The target is a nuclear transport factor 2 family protein from a Geodermatophilaceae bacterium: MSTPLDLIVAWHDAVRDRDLEAVAGLVHSDVEVGGPKGSGHGVDLIREWVQTSGIGLEIESFLQRGLTFVVGQEATWPDPDAAGGRTQPVAVASVFVVQGARISKILRFDEAEAALEAAGFRSTPN

The starting binder is an antibody Fv: VH: EVQLLESGGGLVQPGGSLRLSCAASGFTFSDAAMSWVRQAPGKGLEWVSAIRFRRGRIYYADSVKGRFTISRDNSKNTLYLQMNSLRAEDTAVYYCAKEPLSNIDPDFWGQGTLVTVSS VL: DIQMTQSPSSLSASVGDRVTITCRASQSVSKNLNWYQQKPGKAPKLLIYAADILESGVPSRFSGSGSGTDFTLTISSLQPEDFATYYCQQLKYAKRTFGQGTKVEIK

Predicted starting complex, target first:
């Protein structure tokens, strides 16, 4: 039986491997996807984004509160001008929510503190 | 309570080898990003190497690439740094560190272990 | 690799002084910048993460600002325990380089 963390790890492995069937199979059909400028819904949205962006994502570390995860990640994209054909890895973060045996929310952020705020993990500054 | 305890430092001749260990406790080791940072006597901090979540990506500073190997044994909660082809400029205190994601996941540093590379 | 340049390399100040330390990155690191304090014989201690967020337990006289390439650590009223060396570190790129340090000494 897969834990919520195992689903998130498997999803990252599927993105790395360009396994679009697995990317789609690990999420709810109405998965919420997006970032700070808004969100959309549907498994086709996440499948197409992974396919067209060419993004590579590796987990750096994470924080968990119940079924909500803030995942620190290293992102790369295709870059024909770069050695190896990909950009240097850069730090990004995402919010993942698991519901049942599938991922129900994937929200992408440029910085961990924005992801923490969106997930409700941050304390209010004094 | 998080604890990081480095060991394996000592005196070694140029060209020699040492393996540093960092015993970790008080957190889920396999979930953390871990790093080595060194500080030559009287000098500043130099990032050396890092290894990510579980057996994730590994990175090295150019000054040690090809000579040093970072690894982790998640079943033993231990981080390693294998140092080969040691040079005088590798003389430093070596710190093991758990890297933070945020202020609610603070960094922790060990107390350091001294490596001296001298004839 | 991203170079992190701190200024000044050292400074002398009196208790009660306002102290400002700057850090410049050779490329934008957004807000992925930490500040550390280190006292002789001790491991570094995180003061500020994400450029401007105080670590738990750090006195409010410490503050950080900046984004992109230019960052500032400010101590609004220097205390005896603040005489130390301060380092910035970028965390945007995987090779998480440190600045060379700024030593704050008693005048």
């Amino acid at each position: 039986m897969s834990t919520p963390l195992d689903l998130i790890v498997a999803w990252h492995d599927a993105v790395r491997d360009r396994d679009l069937e697995a990317v789609a199979g690990l999420v709810h059909s109405d998965v919420e996807v997006g970032g700070p400028k808004g969100s959309g819904h549907g498994v086709d949205l996440i499948r197409e984004w992974v396919q067209t962006s060419g993004i590579g994502l590796e987990i750096e570390s994470f924080l968990q509160r119940g079924l909500t995860f803030v995942v620190g990640q290293e992102a790369t994209w295709p870059d024909p001008d770069a050695a190896g054909g990909r950009t240097q890895p850069v730090a990004v973060a995402s919010v993942f929510v698991v519901q049942g045996a599938r991922i129900s929310k994937i929200l992408r952020f440029d910085e961990a503190e924005a992801a923490l705020e969106a997930a409700g993990f941050r304390s209010t500054p004094n | 309570e998080v604890q990081l305890l480095e060991s394996g430092g000592g005196l070694v001749q140029p060209g020699g080898s040492l393996r540093l260990s960092c015993a970790a406790s008080g957190f889920t080791f396999s979930d953390a990003a871990m790093s080595w940072v060194r500080q030559a006597p009287g000098k500043g901090l130099e990032w050396v190497s890092a290894i990510r979540f579980r057996r994730g990506r590994i990175y090295y500073a150019d000054s040690v690439k090809g000579r040093f190997t970072i690894s982790r044994d998640n079943s033993k909660n231990t981080l390693y740094l294998q140092m080969n082809s040691l040079r005088a400029e590798d003389t430093a205190v070596y710190y093991c560190a758990k890297e933070p994601l945020s202020n609610i996941d603070p960094d922790f540093w060990g107390q350091g272990t001294l490596v001296t590379v001298s004839s | 690799d991203i170079q992190m340049t701190q200024s000044p390399s050292s400074l002398s100040a009196s208790v009660g002084d306002r102290v400002t330390i700057t850090c410049r990155a050779s490329q934008s690191v957004s807000k992925n910048l930490n500040w550390y304090q280190q006292k002789p014989g001790k491991a570094p201690k995180l003061l500020i993460y994400a450029a401007d967020i105080l670590e738990s337990g750090v006195p409010s006289r410490f503050s950080g600002s900046g984004s992109g390439t230019d960052f500032t650590l400010t101590i609004s009223s220097l205390q005896p325990e603040d005489f130390a060396t301060y380092y910035c570190q970028q965390l945007k790129y995987a090779k998480r380089t440190f600045g060379q340090g700024t030593k704050v000494e008693i005048k």

The site spans strands and adjoining helices and loops. Target residues F62, L63 and V90 offer nonpolar surface, while E58, E60, E74 and E111 supply negative charge. Binder residues are marked HC (heavy chain) or LC (light chain), target residues carry no prefix, and numbering runs sequentially along each chain. All structures and outcomes are computed, and none has been checked by experiment.

The starting binder serves as the first working design, and the first variant is HC R52E + LC Y93F. HC R52, in CDR-H2, lies against E60 and forms a salt bridge with E74, while LC Y93, in CDR-L3, rests on V90. With these replacements, the binder is predicted to hold the target about as firmly, and neither is kept. The new glutamate faces the like charges of E60 and E74, but LC R96 gains a salt bridge to E74, and the phenylalanine meets Q88 as well as V90. These gains may offset the repulsion.

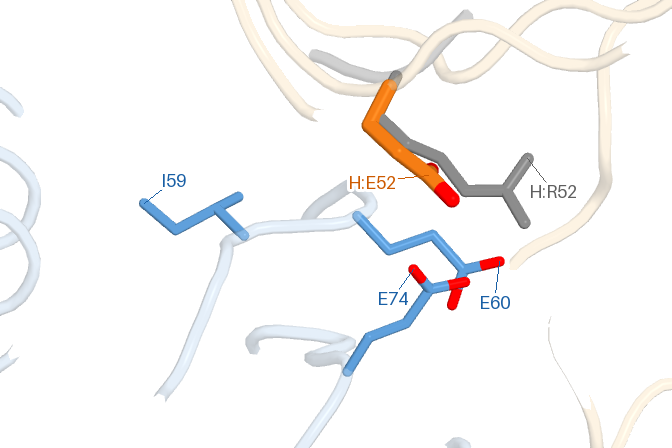
HC R52E is shown with the old side chain gray, the new one orange, and target I59, E60 and E74 blue. Throughout, dashed lines are the polar contacts of just the one model drawn; the text goes by what most predictions agree on, which may be fewer bonds.

LC K92R alters a CDR-L3 lysine that touches V90 and hydrogen-bonds to the backbone of A91. The prediction is a probably neutral change, and the lysine stays. Arginine preserves the V90 contact and the main-chain pairing with A91. It gives up the other bond to A91, perhaps balanced by a new one from LC S30 to E111.

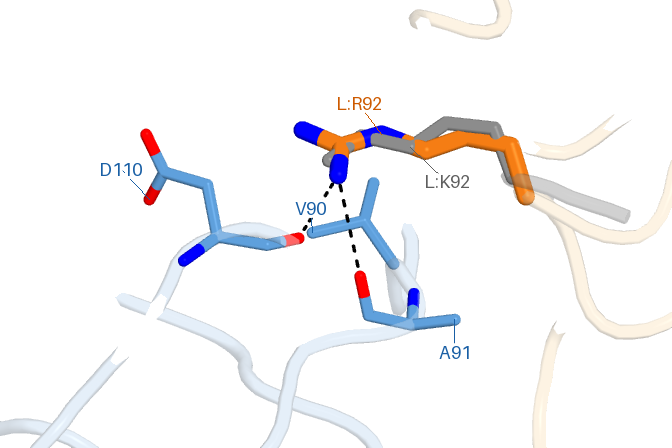
LC K92R is shown beside target V90, A91 and D110.

Here HC R52S + LC R96K is examined. The HC arginine contacts E60 and pairs with E74, and the LC arginine, in CDR-L3, pairs with E60. Predicted binding is essentially unaffected, so the working design stands. Serine still touches E60 and hydrogen-bonds to the I59 backbone, while lysine maintains the E60 salt bridge. HC A33 also reaches E60, and HC N103 bonds to R122. The salt bridge to E74 appears replaceable.

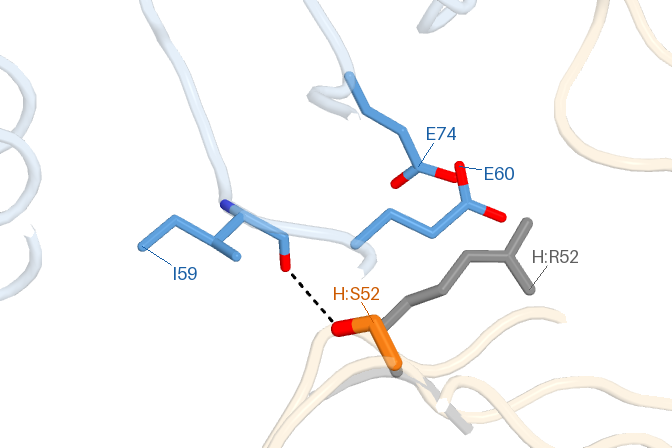
HC R52S is shown with target I59, E60 and E74.

HC E99Y + LC S30R replaces a CDR-H3 glutamate near the like-charged E60 and a CDR-L1 serine that grazes E111. With this pair, the modelled binder holds on about as firmly, and the variant is set aside. Tyrosine only brushes E60, and arginine forms salt bridges with D110 and E111. However, HC F53 loses its backbone hydrogen bond to E60, which may cancel the electrostatic benefit.

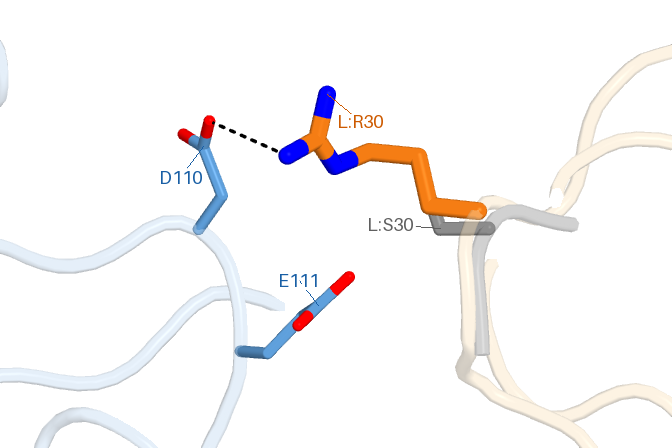
LC S30R is shown with target D110 and E111.

HC D31L + LC K92W changes a CDR-H1 aspartate lying against F62 and the lysine that engages V90 and A91. The result is predicted to be a far worse binder and is dropped. The variant cannot be placed reliably on the target, so no contacts explain the loss. A bulky tryptophan might disrupt the pairing with A91, but either replacement could be responsible.

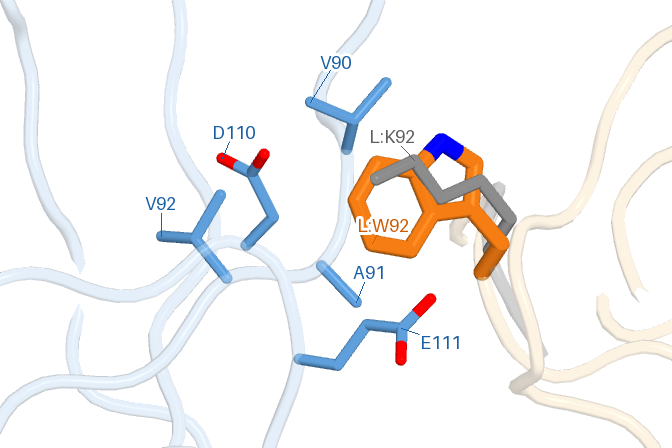
LC K92W is laid onto the earlier design's pose, near target V90, A91, V92, D110 and E111.

HC S102T concerns a CDR-H3 serine in contact with the helix residue L116. Computed binding is about the same, and serine is retained. Threonine meets the same leucine, so its extra methyl group apparently finds little more to bury.

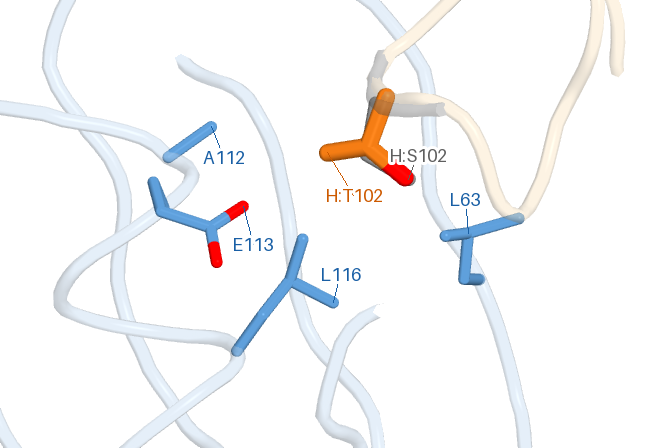
HC S102T is shown among target L63, A112, E113 and L116.

In HC L101F + LC S30G, the outgoing CDR-H3 leucine sits against F62 and L63, and the serine is at the edge of E111. With both replacements, the binder is expected to hold the target more firmly, and this becomes the working design. Phenylalanine leaves F62 but covers L63, V70, V71 and G72. Glycine remains marginal to E111, which gains a hydrogen bond from LC N32 and loses close packing with LC K31. The ring's broader coverage of the strands is a plausible cause, although its effect is not separated from that of the glycine.

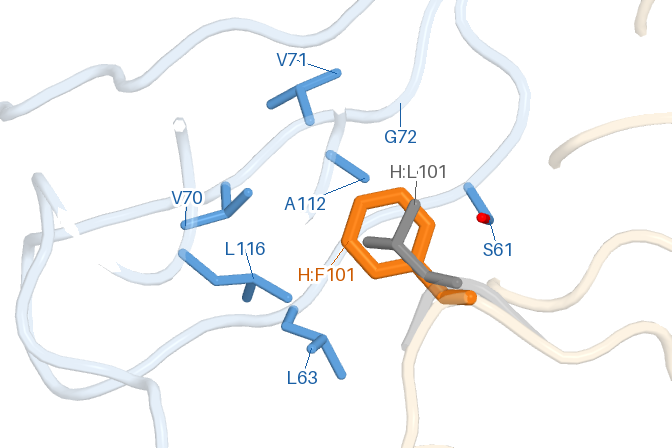
HC L101F is shown with target residues including L63, V70, V71 and G72.

LC Y93H exchanges the ring that rests on V90. By prediction this is probably a worse binder, and tyrosine stays. Histidine loses V90 and only skims P89. Since phenylalanine kept that contact in an earlier, neutral pair, the likely problem is histidine's smaller, more polar ring rather than the missing hydroxyl.

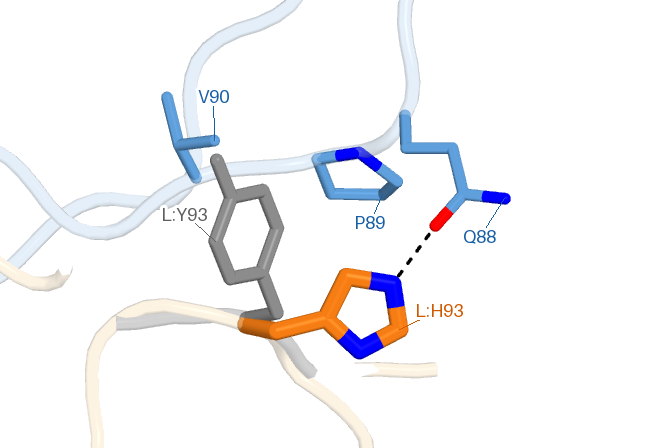
LC Y93H is shown beside target Q88, P89 and V90.

Next, LC K31R + LC K92D is examined. The first lysine, in CDR-L1, now makes only slight contact with E111, and the second adjoins V90 and bonds to A91. Predicted binding is greatly diminished, and the pair is discarded. No dependable bound structure emerges to show why. An aspartate near D110 and E111 could be repelled, but the arginine's share is unknown.

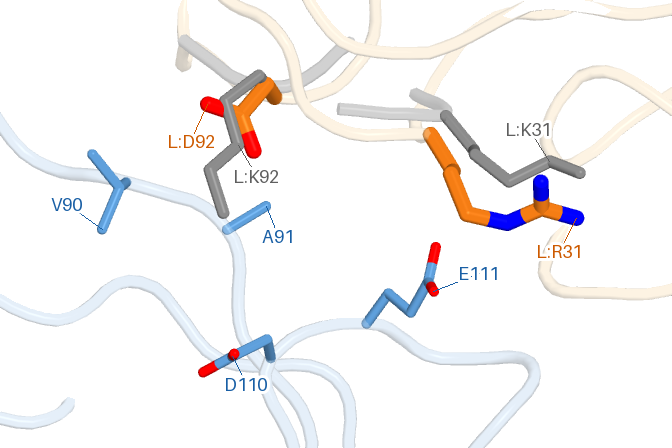
LC K92D and LC K31R are shown with target V90, A91, D110 and E111.

HC I104L reshapes a CDR-H3 side chain that touches L63 in the working design. With leucine, the binder is predicted to grip more firmly, and the replacement is carried forward. Leucine contacts both L63 and F121, recovering a contact that isoleucine made in the starting complex. The two residues are isomers, so the gain probably comes from branching that better fits this nonpolar patch.

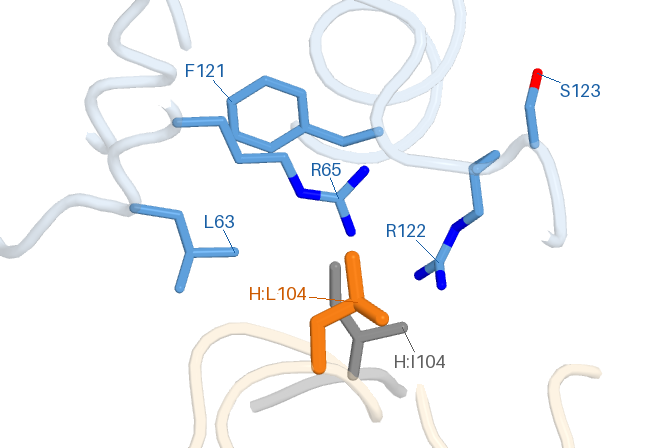
HC I104L is shown with target L63, R65, F121, R122 and S123.

HC R52K + LC Y93F revisits the arginine that lies along E60 and pairs with E74, and the tyrosine on V90. The change is computed to be roughly neutral and is not adopted. Lysine forms its salt bridge with E60 instead, and phenylalanine keeps V90. HC F53 gains contact with E60 and HC E99 no longer crowds that acid, but the links from HC R54 to D6 and HC N103 to R122 disappear. Gains and losses seem to balance.

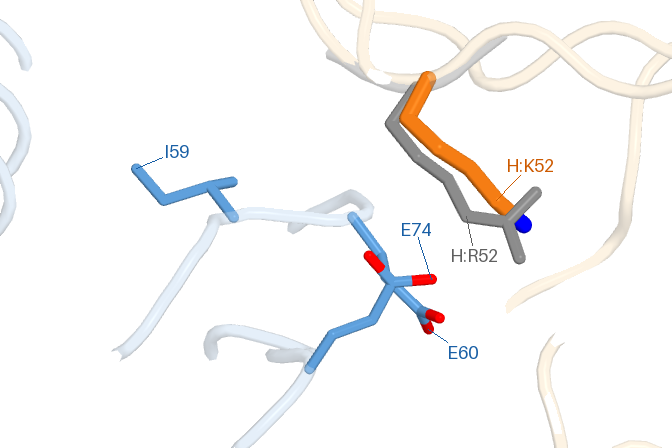
HC R52K is shown with target I59, E60 and E74.

The variant HC R54I + HC F101Y replaces the CDR-H2 arginine paired with D6 and the ring touching L63, V70, V71, G72 and A112. Modelled binding falls sharply, so the working design is unchanged. Isoleucine settles against V9 and I59, while neighbouring HC F53 loses L5, V9 and its backbone bond to E60, though it now leans on that residue. HC R55 pairs with D13 but approaches the like-charged R16. Tyrosine shifts to S61 and G72, possibly because its hydroxyl suits the nonpolar patch poorly. Either disturbed aromatic site could account for the decline.

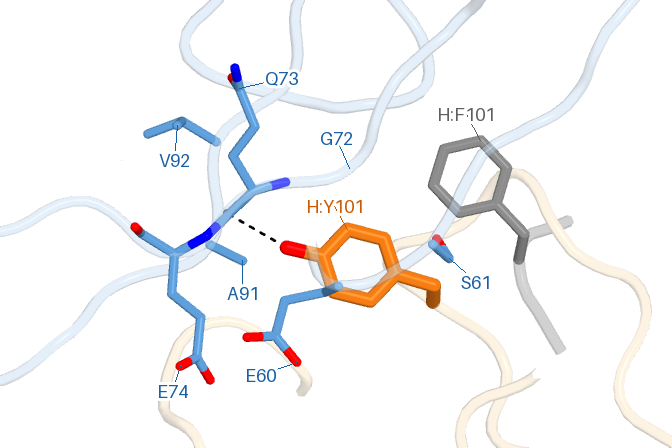
HC F101Y is shown with target residues including E60, S61, G72 and E74.

HC R52K + LC Y49N changes the arginine at E60 and E74 together with a framework tyrosine that scarcely reaches A112. With this pair, the predicted hold is firmer, and both replacements enter the working design. Lysine rests against E60 without a salt bridge, and asparagine has no consistent target contact. Again HC F53 gains E60, HC E99 no longer crowds it, and HC R54 loses D6. Those shifts also occurred in the neutral variant containing HC R52K, so they do not explain the gain. LC Y49N may act indirectly, but it is not tested alone.

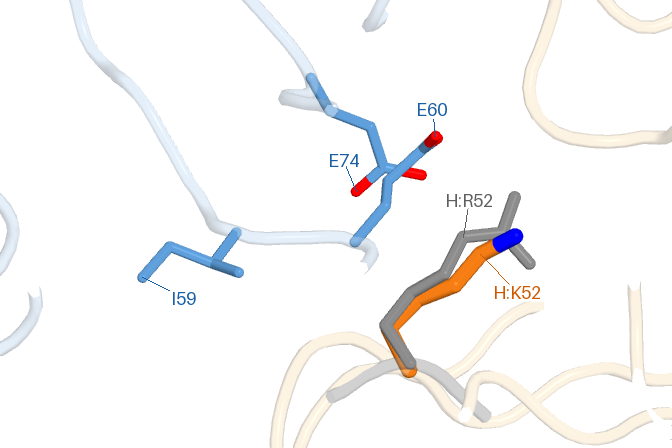
HC R52K is shown beside target I59, E60 and E74.

HC R57K + LC L91F replaces a CDR-H2 arginine that lies against E58 in a salt bridge and a CDR-L3 leucine just within reach of A91. This is probably a neutral change in predicted binding, and it is not kept. Lysine touches E58 without the salt bridge, and phenylalanine remains peripheral. HC R54 regains D6, which may compensate for that loss and for the lapsed contacts of HC F53 with E60 and LC N32 with E111.

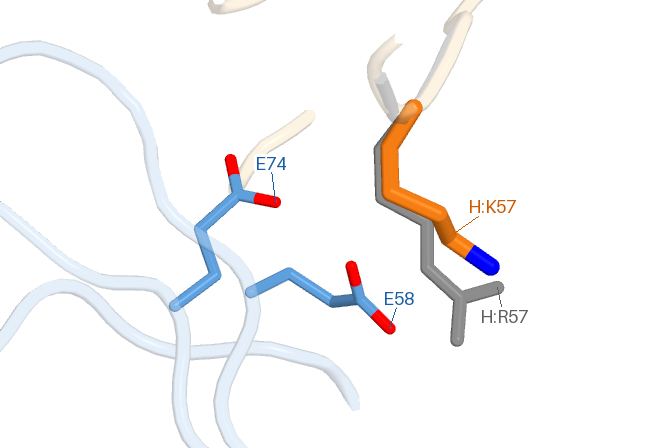
HC R57K is shown with target E58 and E74.

The best design overall carries HC R52K + HC L101F + HC I104L + LC S30G + LC Y49N. Its interface is modelled with confidence, and it is predicted to bind far better than the start. Its sequence is: VH: EVQLLESGGGLVQPGGSLRLSCAASGFTFSDAAMSWVRQAPGKGLEWVSAIKFRRGRIYYADSVKGRFTISRDNSKNTLYLQMNSLRAEDTAVYYCAKEPFSNLDPDFWGQGTLVTVSS VL: DIQMTQSPSSLSASVGDRVTITCRASQSVGKNLNWYQQKPGKAPKLLINAADILESGVPSRFSGSGSGTDFTLTISSLQPEDFATYYCQQLKYAKRTFGQGTKVEIK

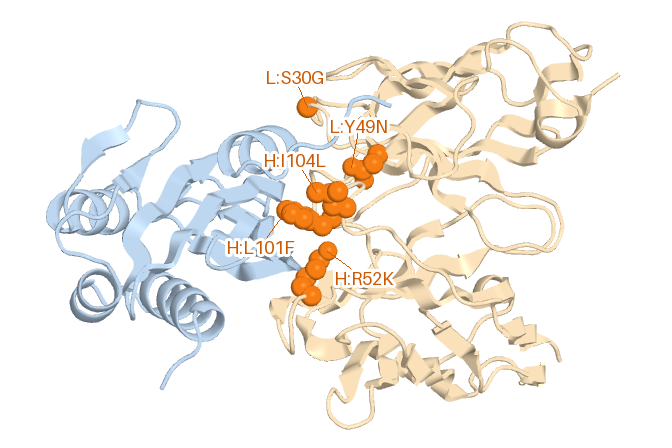
The whole final complex is shown with the target pale blue, the binder pale orange, and the side chains that differ from the start as orange spheres.

For this target, the predictions favor well-fitted nonpolar side chains around L63: phenylalanine at HC 101, extending over V70, G72 and A112, and leucine at HC 104, reaching F121. On either side, the best design pairs main chain with main chain. HC F53 bonds to E60 while covering L5, V9, I59 and F62, and LC 92 bonds to A91, with lysine or arginine serving about equally. LC 93 is best given tyrosine, or probably phenylalanine, against V90.

Among the polar contacts, the best design retains HC R57 at E58, LC R96 at E60, HC Y59 at E74 and CDR-L1 hydrogen bonds to E111. Extra salt bridges bring no assured predicted gain, and HC 52 tolerates varied side chains in the pairs tried. The predictions argue against histidine at LC 93. They also counsel caution with tryptophan or aspartate at LC 92, tyrosine at HC 101 and isoleucine at HC 54, although these, like HC D31L and LC K31R, are seen only in paired replacements.